# Design review of a nanobody against an archaeal ArsR regulator

The starting design was a 114-residue nanobody, modelled with all three CDR loops against an ArsR family transcriptional regulator from a Candidatus Woesearchaeota archaeon. Every structure and effect described here was computed, not measured.

Target sequence: MKIKNIIVEIKPLKDVLKEAAGVMEEIKKGRPVKPKEGLSFGSVESFREFFTPRRIELLKVIKHKQPGSIYKLAKLTNRDFKSVAVDINILEKYGLIDTKKVSVNGGYKIKPVFDCDKLRVDIAM

Starting design: QVQLVESGGGLVQAEGSLRLSCLVSGDVDSSYPMGWYRQAPGKQREFVARIFAGGLTRYADSVRGRFTISKDNSKKTLYLQMGSLQPEDTAVYYCRLSALGEYWGQGTQVTVSS

Co-folded model of the target and the binder:
């Protein structure tokens, strides 16, 4: 799957929660729900806690070096494997990356994929 | 341990609607992304829609505006509401769970007649 831009919105927490509550109510009623095409954060602090320098570096290395496994990604970033795997798991859960199984002798390895041109940050004033 | 079971497929006329369900069983964190893929006869499996932690959704261009993905974590169920169905939407629809790799359901057939 190719994604050109991921939109990150920073807005008041009450608005983030109001949107989430509205979506859940529509789901309960079986009604169509507007697509949510970006991530929302209730503060600059929560944004910075998620988009750390190390996680941004991982995204850039994945895009430009296209490592064949999480192990290779850890080597390329000079980081401990477990630390990188934790970051990859978080990034995957929030839709910043995907992962694919790649067959090898006797099993498989996990290849991280990031195919996005830009992260755009909108801050509601 | 993790199993995905799709339901809700069937035969429907063009411009009709269907709602697919995918029940997740097993001990799995509800924050892992889930999605729908489809495979028409003689074609490769293609992306339809995905939903992520925080409620982010993504759609293939061919279904944007017509299909809606949603998830009810209390029921461990992923949904795909399909509207304005066309014969081109005919395929086996698969549920996918992404958890450092992937899990797939067995698929449910959707057939759209003209």
């Amino acid at each position: 799957m190719k994604i050109k831009n991921i939109i990150v919105e920073i807005k008041p927490l009450k608005d983030v929660l109001k949107e989430a509550a509205g979506v859940m109510e529509e789901i309960k009623k079986g009604r169509p729900v507007k697509p949510k095409e970006g991530l929302s954060f209730g503060s600059v602090e929560s944004f910075r806690e998620f988009f750390t320098p190390r996680r941004i570096e991982l995204l850039k290395v994945i895009k430009h070096k296209q490592p064949g496994s999480i192990y290779k990604l850890a080597k390329l970033t000079n980081r401990d494997f477990k630390s990188v795997a934790v970051d990859i798991n978080i990034l995957e859960k929030y839709g910043l990356i995907d992962t694919k199984k790649v067959s090898v002798n006797g099993g498989y390895k996990i290849k991280p994929v990031f195919d996005c041109d830009k992260l755009r940050v909108d801050i509601a004033m | 341990q993790v199993q995905l079971v799709e339901s809700g497929g069937g035969l429907v006329q063009a411009e009709g609607s269907l709602r697919l369900s995918c029940l997740v069983s097993g001990d799995v964190d509800s924050s892992y992304p889930m999605g729908w893929y489809r495979q028409a006869p003689g074609k490769q499996r293609e992306f339809v829609a995905r939903i992520f932690a925080g409620g982010l959704t993504r759609y293939a261009d061919s279904v944007r505006g017509r299909f809606t993905i949603s998830k009810d974590n209390s029921k461990k169920t992923l949904y795909l509401q399909m509207g304005s169905l066309q014969p081109e939407d005919t395929a086996v629809y698969y549920c996918r769970l992404s958890a450092l790799g992937e899990y797939w359901g067995q698929g449910t057939q959707v057939t759209v007649s003209s």

Numbering is sequential along each chain and follows no antibody scheme. CDR1 sat against the target helix bearing Glu92 and Lys93. CDR2 covered that helix's end and ran along the target loop from Pro35 to Gly38, while CDR3 followed the target strand from Asp98 to Lys101. All changes were made to the binder, and each candidate was compared with its parent, the best design at the time.

Candidate 1. Leucine 56 was changed to isoleucine and glutamate 102 to aspartate. In CDR2, Leu56 had rested on target Glu37 and Gly38; in CDR3, Glu102 had lain against target Lys101, with a backbone hydrogen bond. By prediction, this was probably a better binder, and it became the parent. Ile56 met target Gly38 and Leu39, while Asp102 found no lasting partner. Reaching the nonpolar leucine may have helped, though neither change was tested alone.

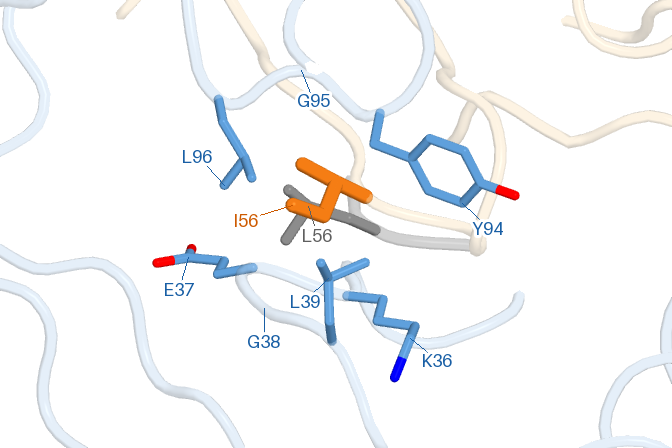
Leucine 56 to isoleucine near target Gly38 and Leu39, with the old side chain gray, the new one orange and target residues blue. Here and below, any dashes link polar atoms that lie close in one sampled model; the description keeps to bonds found in a majority of the models.

Candidate 2. In CDR2, glycine 55 went to serine and isoleucine 56 to tryptophan. Gly55 had grazed target Lys36, and Ile56 had touched target Gly38 and Leu39. The pair appeared to improve predicted binding and was carried forward. Ser55 remained peripheral, but Trp56 spread over target Lys36 through Leu39, Tyr94 and Gly95, hydrogen-bonding to the Tyr94 backbone. The binder shifted: its framework left target Ile27 and Val33, while Tyr32 bonded to target Asn89 and Arg96 paired with target Asp98. The gain may reflect this reseating as much as the larger ring.

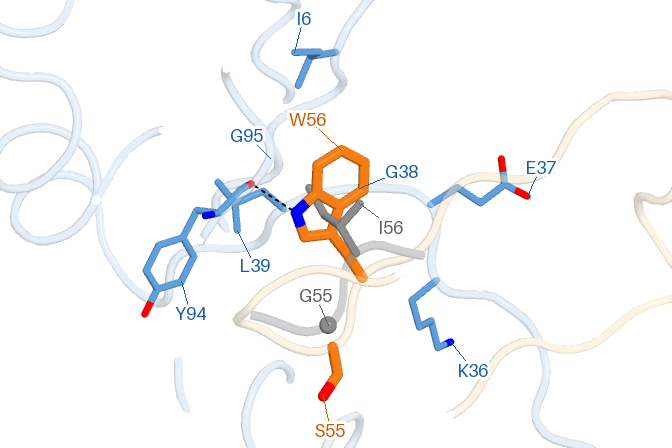
Isoleucine 56 to tryptophan and glycine 55 to serine, near target Lys36, Leu39 and Tyr94.

Candidate 3. Serine 31 went to glycine, proline 33 to alanine and phenylalanine 52 to glycine. In CDR1, Ser31 had hydrogen-bonded to target Lys93 and Pro33 had pressed on target Glu92 and Lys93; CDR2's Phe52 had covered target Tyr94 and Gly95. Predicted affinity fell far below the parent's. No reliable placement emerged, plausibly because smaller residues removed packing against the helix and loosened the loops.

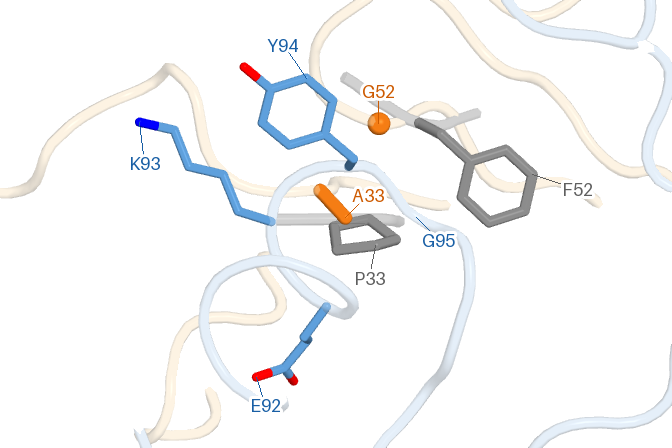
Phenylalanine 52 to glycine and proline 33 to alanine, beside target Glu92 through Gly95.

Candidate 4. The changes were serine 31 to glycine, threonine 57 to proline and serine 98 to lysine. Ser31 had bonded to target Lys93, CDR2's Thr57 had paired backbones with target Lys36, and CDR3's Ser98 had hydrogen-bonded to target Glu92 and Asp98. As modelled, this was probably a much worse binder. Its position was uncertain. Proline lacks an amide hydrogen and could disrupt backbone pairing, while lysine may have been too long despite its complementary charge.

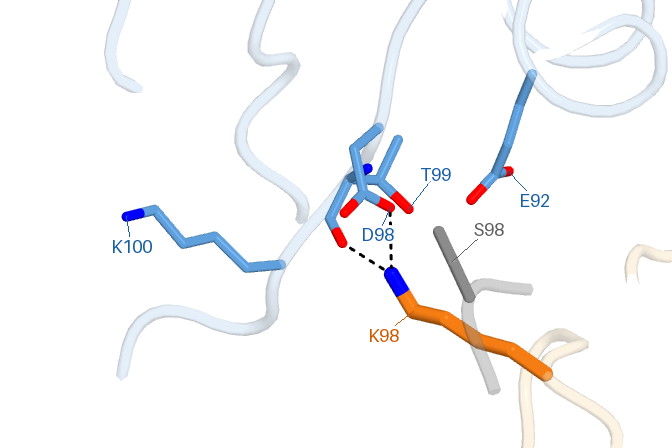
Serine 98 to lysine near target Glu92 and Asp98.

Candidate 5. Alanine 53 went to serine, arginine 96 to tyrosine and leucine 100 to phenylalanine. CDR2's Ala53 had sat on target Lys93 and Tyr94. In CDR3, Arg96 had formed a salt bridge with target Asp98, and Leu100's backbone had bonded to target Glu92 and Thr99. The set appeared to impair predicted binding. Ser53 added a hydrogen bond and Phe100 reached target Ile70, Ile88 and Asn89, but Tyr96 only brushed the strand. Losing the charge pair may have outweighed the added packing.

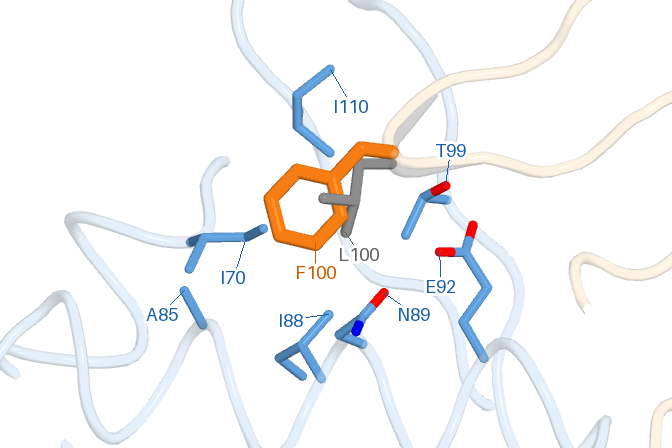
Leucine 100 to phenylalanine among target Ile70, Ile88 and Asn89.

Candidate 6. Tryptophan 56 went to isoleucine, alanine 99 to leucine and aspartate 102 to glutamate. Trp56 had spanned the target's loop and helix end, CDR3's Ala99 had made little contact, and Asp102 had met target Lys100 and Lys101. Predicted affinity was roughly retained, and the parent stayed. Ile56 still covered target Lys36 through Leu39, Leu99 skimmed target Glu92, and Glu102 held target Lys101. The tryptophan seemed dispensable here, perhaps because binder Arg58 now reached target Gly95.

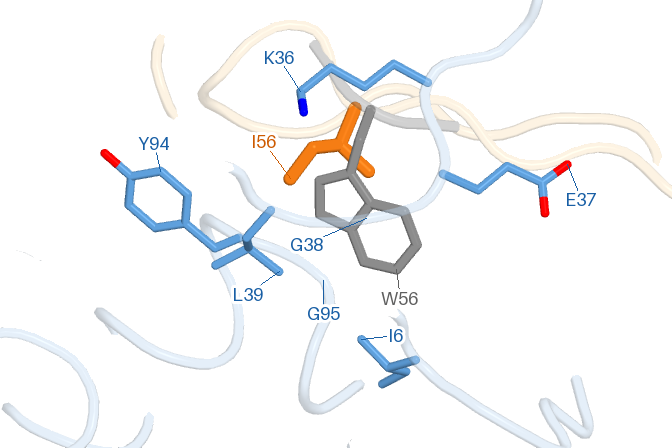
Tryptophan 56 to isoleucine beside target Lys36 through Leu39 and Tyr94.

Candidate 7. Proline 33 went to tyrosine and arginine 96 to proline. Pro33 had fitted against target Glu92 and Lys93, and Arg96 had held target Asp98 and the Thr99 backbone. The prediction pointed to a much worse binder. No dependable pose was found; crowding at the helix, the lost salt bridge and a distorted CDR3 base were all possible causes.

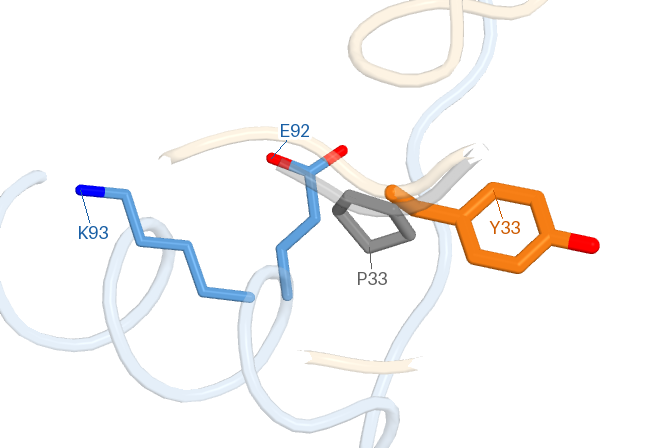
Proline 33 to tyrosine, overlaid on the parent's pose, near target Glu92 and Lys93.

Candidate 8. Arginine 50 went to serine and leucine 100 to glutamine. CDR2's Arg50 had formed a salt bridge with target Asp98, and Leu100's backbone had bonded to target Glu92 and Thr99. The pair appeared to impair predicted binding severely. The complex was poorly defined, perhaps because serine offered neither arginine's reach nor its charge, though glutamine may have contributed.

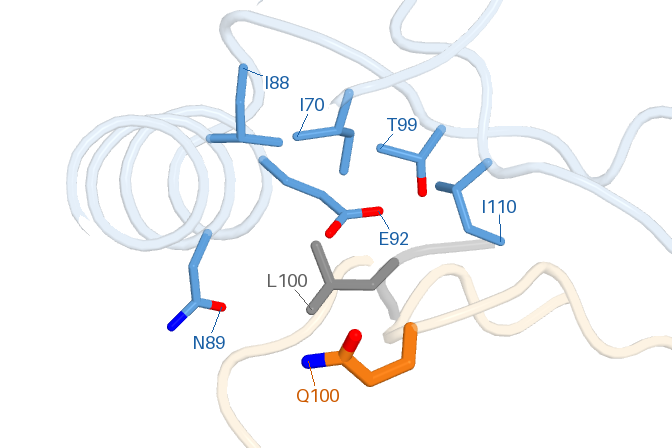
Leucine 100 to glutamine, overlaid on the parent's pose, near target Ile88, Glu92 and Thr99.

Candidate 9. Phenylalanine 52 went to tyrosine, tyrosine 59 to glycine and serine 98 to arginine. Phe52 had covered target Tyr94 and Gly95, CDR2's Tyr59 had leaned on target Pro35, and Ser98 had bonded to target Glu92 and Asp98. Computed affinity was greatly diminished versus the parent. Contacts could not be assigned, but lost ring-on-proline packing or excess bulk at binder position 98 could have been responsible.

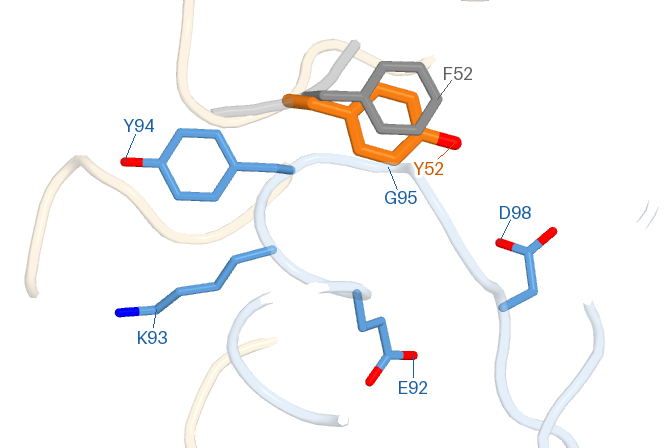
Phenylalanine 52 to tyrosine near target Tyr94, Gly95 and Asp98.

Candidate 10. Glycine 54 went to isoleucine, arginine 96 to lysine and leucine 100 to isoleucine. CDR2's Gly54 had just reached target Tyr94, Arg96 had paired with target Asp98, and Leu100 had bonded to target Glu92 and Thr99. By prediction, this was probably a far worse binder, and it had no trustworthy pose. Lysine kept the charge without arginine's hydrogen-bonding geometry, and either isoleucine may have strained its loop.

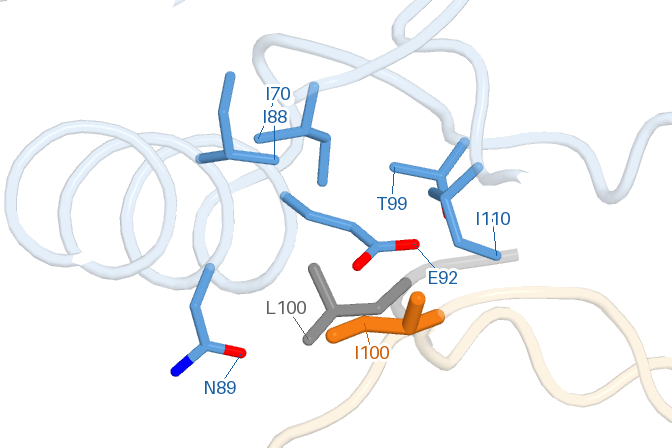
Leucine 100 to isoleucine near target Ile70, Ile88 and Glu92.

Candidate 11. Tyrosine 59 went to leucine and aspartate 102 to leucine. Tyr59 had rested on target Pro35; Asp102 had touched target Lys100 and bonded to the Lys101 backbone. These changes appeared to weaken modelled binding greatly. Leu59 still met the proline, but Leu102 made no consistent contact, and binder Arg96, Ser98 and Tyr103 lost interactions. A nonpolar residue beside the target's lysines may have unsettled CDR3.

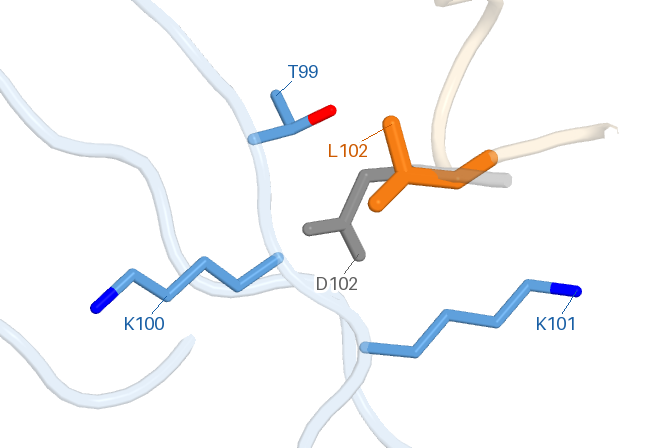
Aspartate 102 to leucine beside target Thr99, Lys100 and Lys101.

Candidate 12. Tyrosine 32 went to glycine and serine 98 to asparagine. CDR1's Tyr32 had contacted target Asn89 and Lys93, and Ser98 had bonded to target Glu92 and Asp98. Predicted affinity stayed near that of the parent, which was kept. Gly32 hardly reached the helix, while Asn98 preserved serine's bonds and also engaged target Thr99. Gain and loss may have cancelled, or both changes may have mattered little.

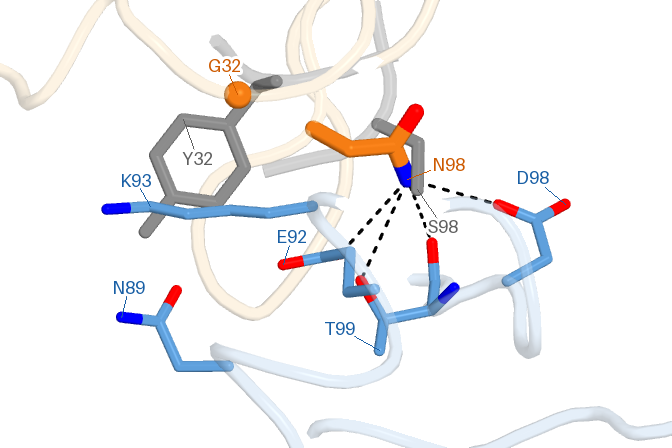
Serine 98 to asparagine and tyrosine 32 to glycine, near target Asn89, Glu92 and Asp98.

Candidate 13. Proline 33 went to alanine, alanine 53 to glycine and tryptophan 56 to leucine. All had touched the target stretch from Glu92 to Gly95, with Ala53 pairing backbones with target Lys93. The result was predicted to be a much poorer binder. It could not be placed with confidence, possibly because thinner packing and greater flexibility together undermined the fit around the helix end.

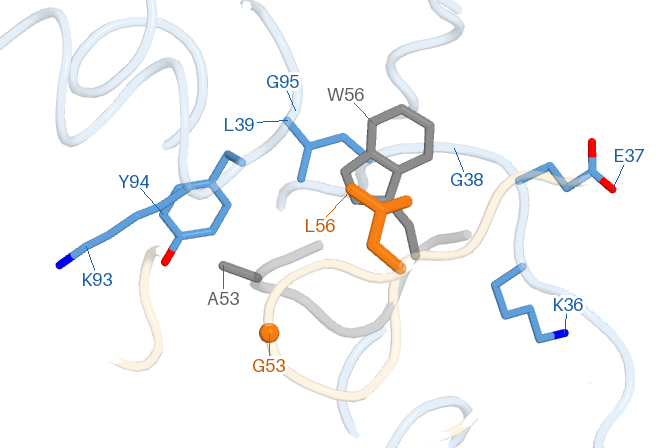
Tryptophan 56 to leucine and alanine 53 to glycine, overlaid on the parent's pose, near target Leu39, Lys93 and Tyr94.

Candidate 14. Arginine 50 went to histidine and tyrosine 59 to tryptophan. Arg50 had paired with target Asp98, and Tyr59 had lain on target Pro35. The changes appeared to impair predicted binding. Trp59 kept the proline and added target Glu37, whereas His50 merely grazed target Met1. The missing salt bridge was the likelier cause, since histidine is shorter and mostly uncharged.

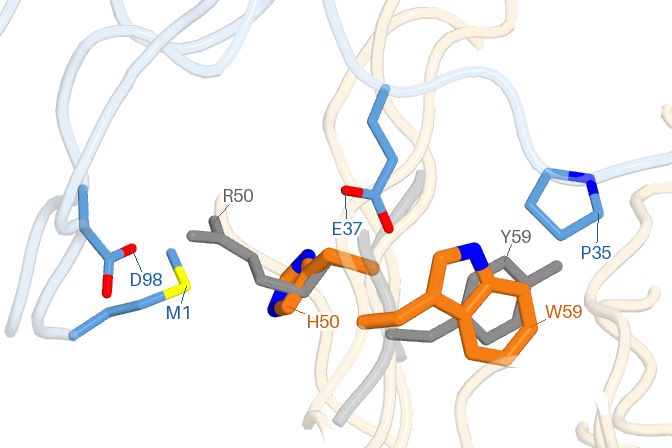
Tyrosine 59 to tryptophan and arginine 50 to histidine, with target Met1, Pro35, Glu37 and Asp98.

Candidate 15. Threonine 57 went to glutamate and aspartate 102 to glutamate. Thr57 had paired backbones with target Lys36, and Asp102 had met target Lys100 and Lys101. Predicted affinity dropped sharply from the parent's, leaving no clear binding mode. Glu102 had been tolerated in candidate 6, so suspicion fell on Glu57, which target Glu37 might repel.

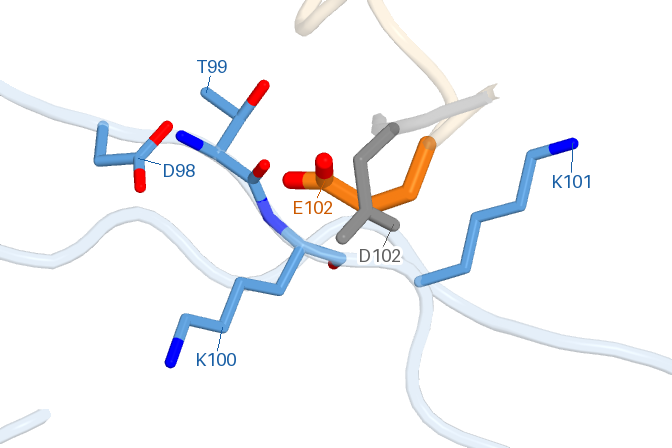
Aspartate 102 to glutamate, overlaid on the parent's pose, beside target Asp98 through Lys101.

Candidate 16. Leucine 100 went to valine and glycine 101 to asparagine. Both CDR3 backbones had bonded to target Thr99, and that of Leu100 also to target Glu92. As computed, this was probably a far weaker binder. Its placement was unresolved; branching near the backbone or losing glycine's flexibility may have disfavored the shape those bonds required.

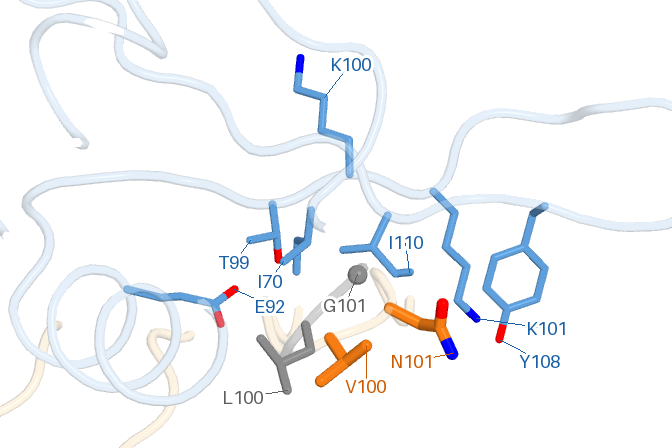
Leucine 100 to valine and glycine 101 to asparagine, overlaid on the parent's pose, near target Glu92 and Thr99.

Candidate 17. Serine 98 went to isoleucine and leucine 100 to aspartate. Ser98 had bonded to target Glu92 and Asp98, and Leu100 to target Glu92 and Thr99. The pair appeared to damage predicted binding heavily, and no credible pose remained. Isoleucine lacked serine's hydroxyl, and aspartate probably brought unwelcome charge to an acidic and nonpolar patch.

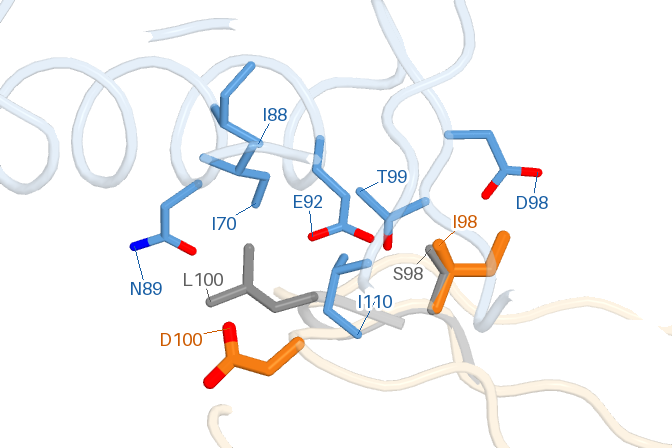
Leucine 100 to aspartate and serine 98 to isoleucine, overlaid on the parent's pose, near target Ile88, Glu92 and Asp98.

Candidate 18. Tyrosine 32 went to asparagine, serine 55 to asparagine and tryptophan 56 to isoleucine. Tyr32 had contacted target Asn89 and Lys93, Ser55 had grazed target Lys36, and Trp56 had spanned the target's loop and helix end. Predicted affinity improved over the parent, and the changes were kept. Asn32 made only faint contact, Asn55 reached target Val23, and Ile56 covered target Glu37 through Leu39. Binder Arg58 and Leu100 settled onto target Gly95 and Ile88 respectively, although CDR3 lost some hydrogen bonding. Smaller residues at 32 and 56 may have allowed closer packing elsewhere, but no change was isolated.

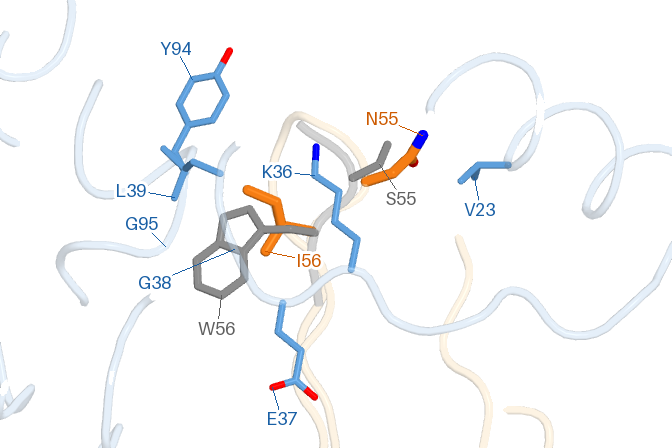
Tryptophan 56 to isoleucine and serine 55 to asparagine, near target Val23 and Glu37 through Leu39.

Candidate 18 was the best design overall, with predicted binding far better than the start's. Its net changes were tyrosine 32 to asparagine, glycine 55 to asparagine, leucine 56 to isoleucine and glutamate 102 to aspartate.

Final design: QVQLVESGGGLVQAEGSLRLSCLVSGDVDSSNPMGWYRQAPGKQREFVARIFAGNITRYADSVRGRFTISKDNSKKTLYLQMGSLQPEDTAVYYCRLSALGDYWGQGTQVTVSS

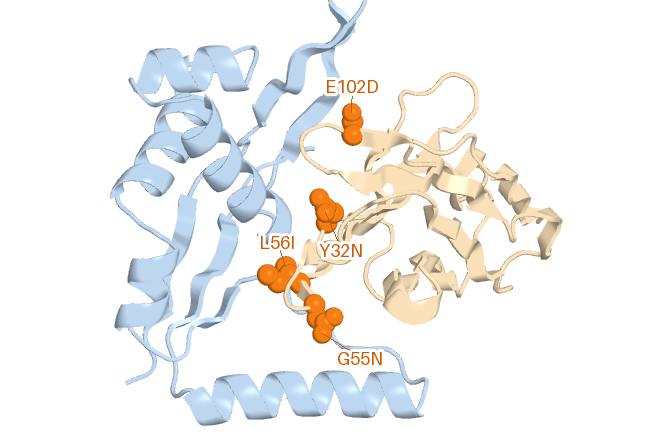
The final complex, with the target pale blue, the binder pale orange and side chains differing from the start as orange spheres.

The predictions favored a binder that gripped the target's helix end and the neighboring strand, though changes always came in groups, so each preference is an inference. Target Asp98 was best served by arginines at binder positions 50 and 96, with a compact polar residue, serine or asparagine, at 98. Around target Lys93, the favored set was a hydrogen-bonding Ser31 with close-packing Pro33, Phe52 and Ala53. Along the strand, the better designs kept a nonpolar Leu100, a flexible Gly101 and an acidic residue at 102. The target's loop suited isoleucine or tryptophan at binder position 56, together with Thr57 and Tyr59, while positions 32 and 55 had room for variation. The predictions argued against replacing either arginine, trimming the residues that packed on target Glu92 through Gly95 several at a time, putting proline or glutamate at 57, using long basic or nonpolar side chains at 98, or placing polar or beta-branched ones at 100.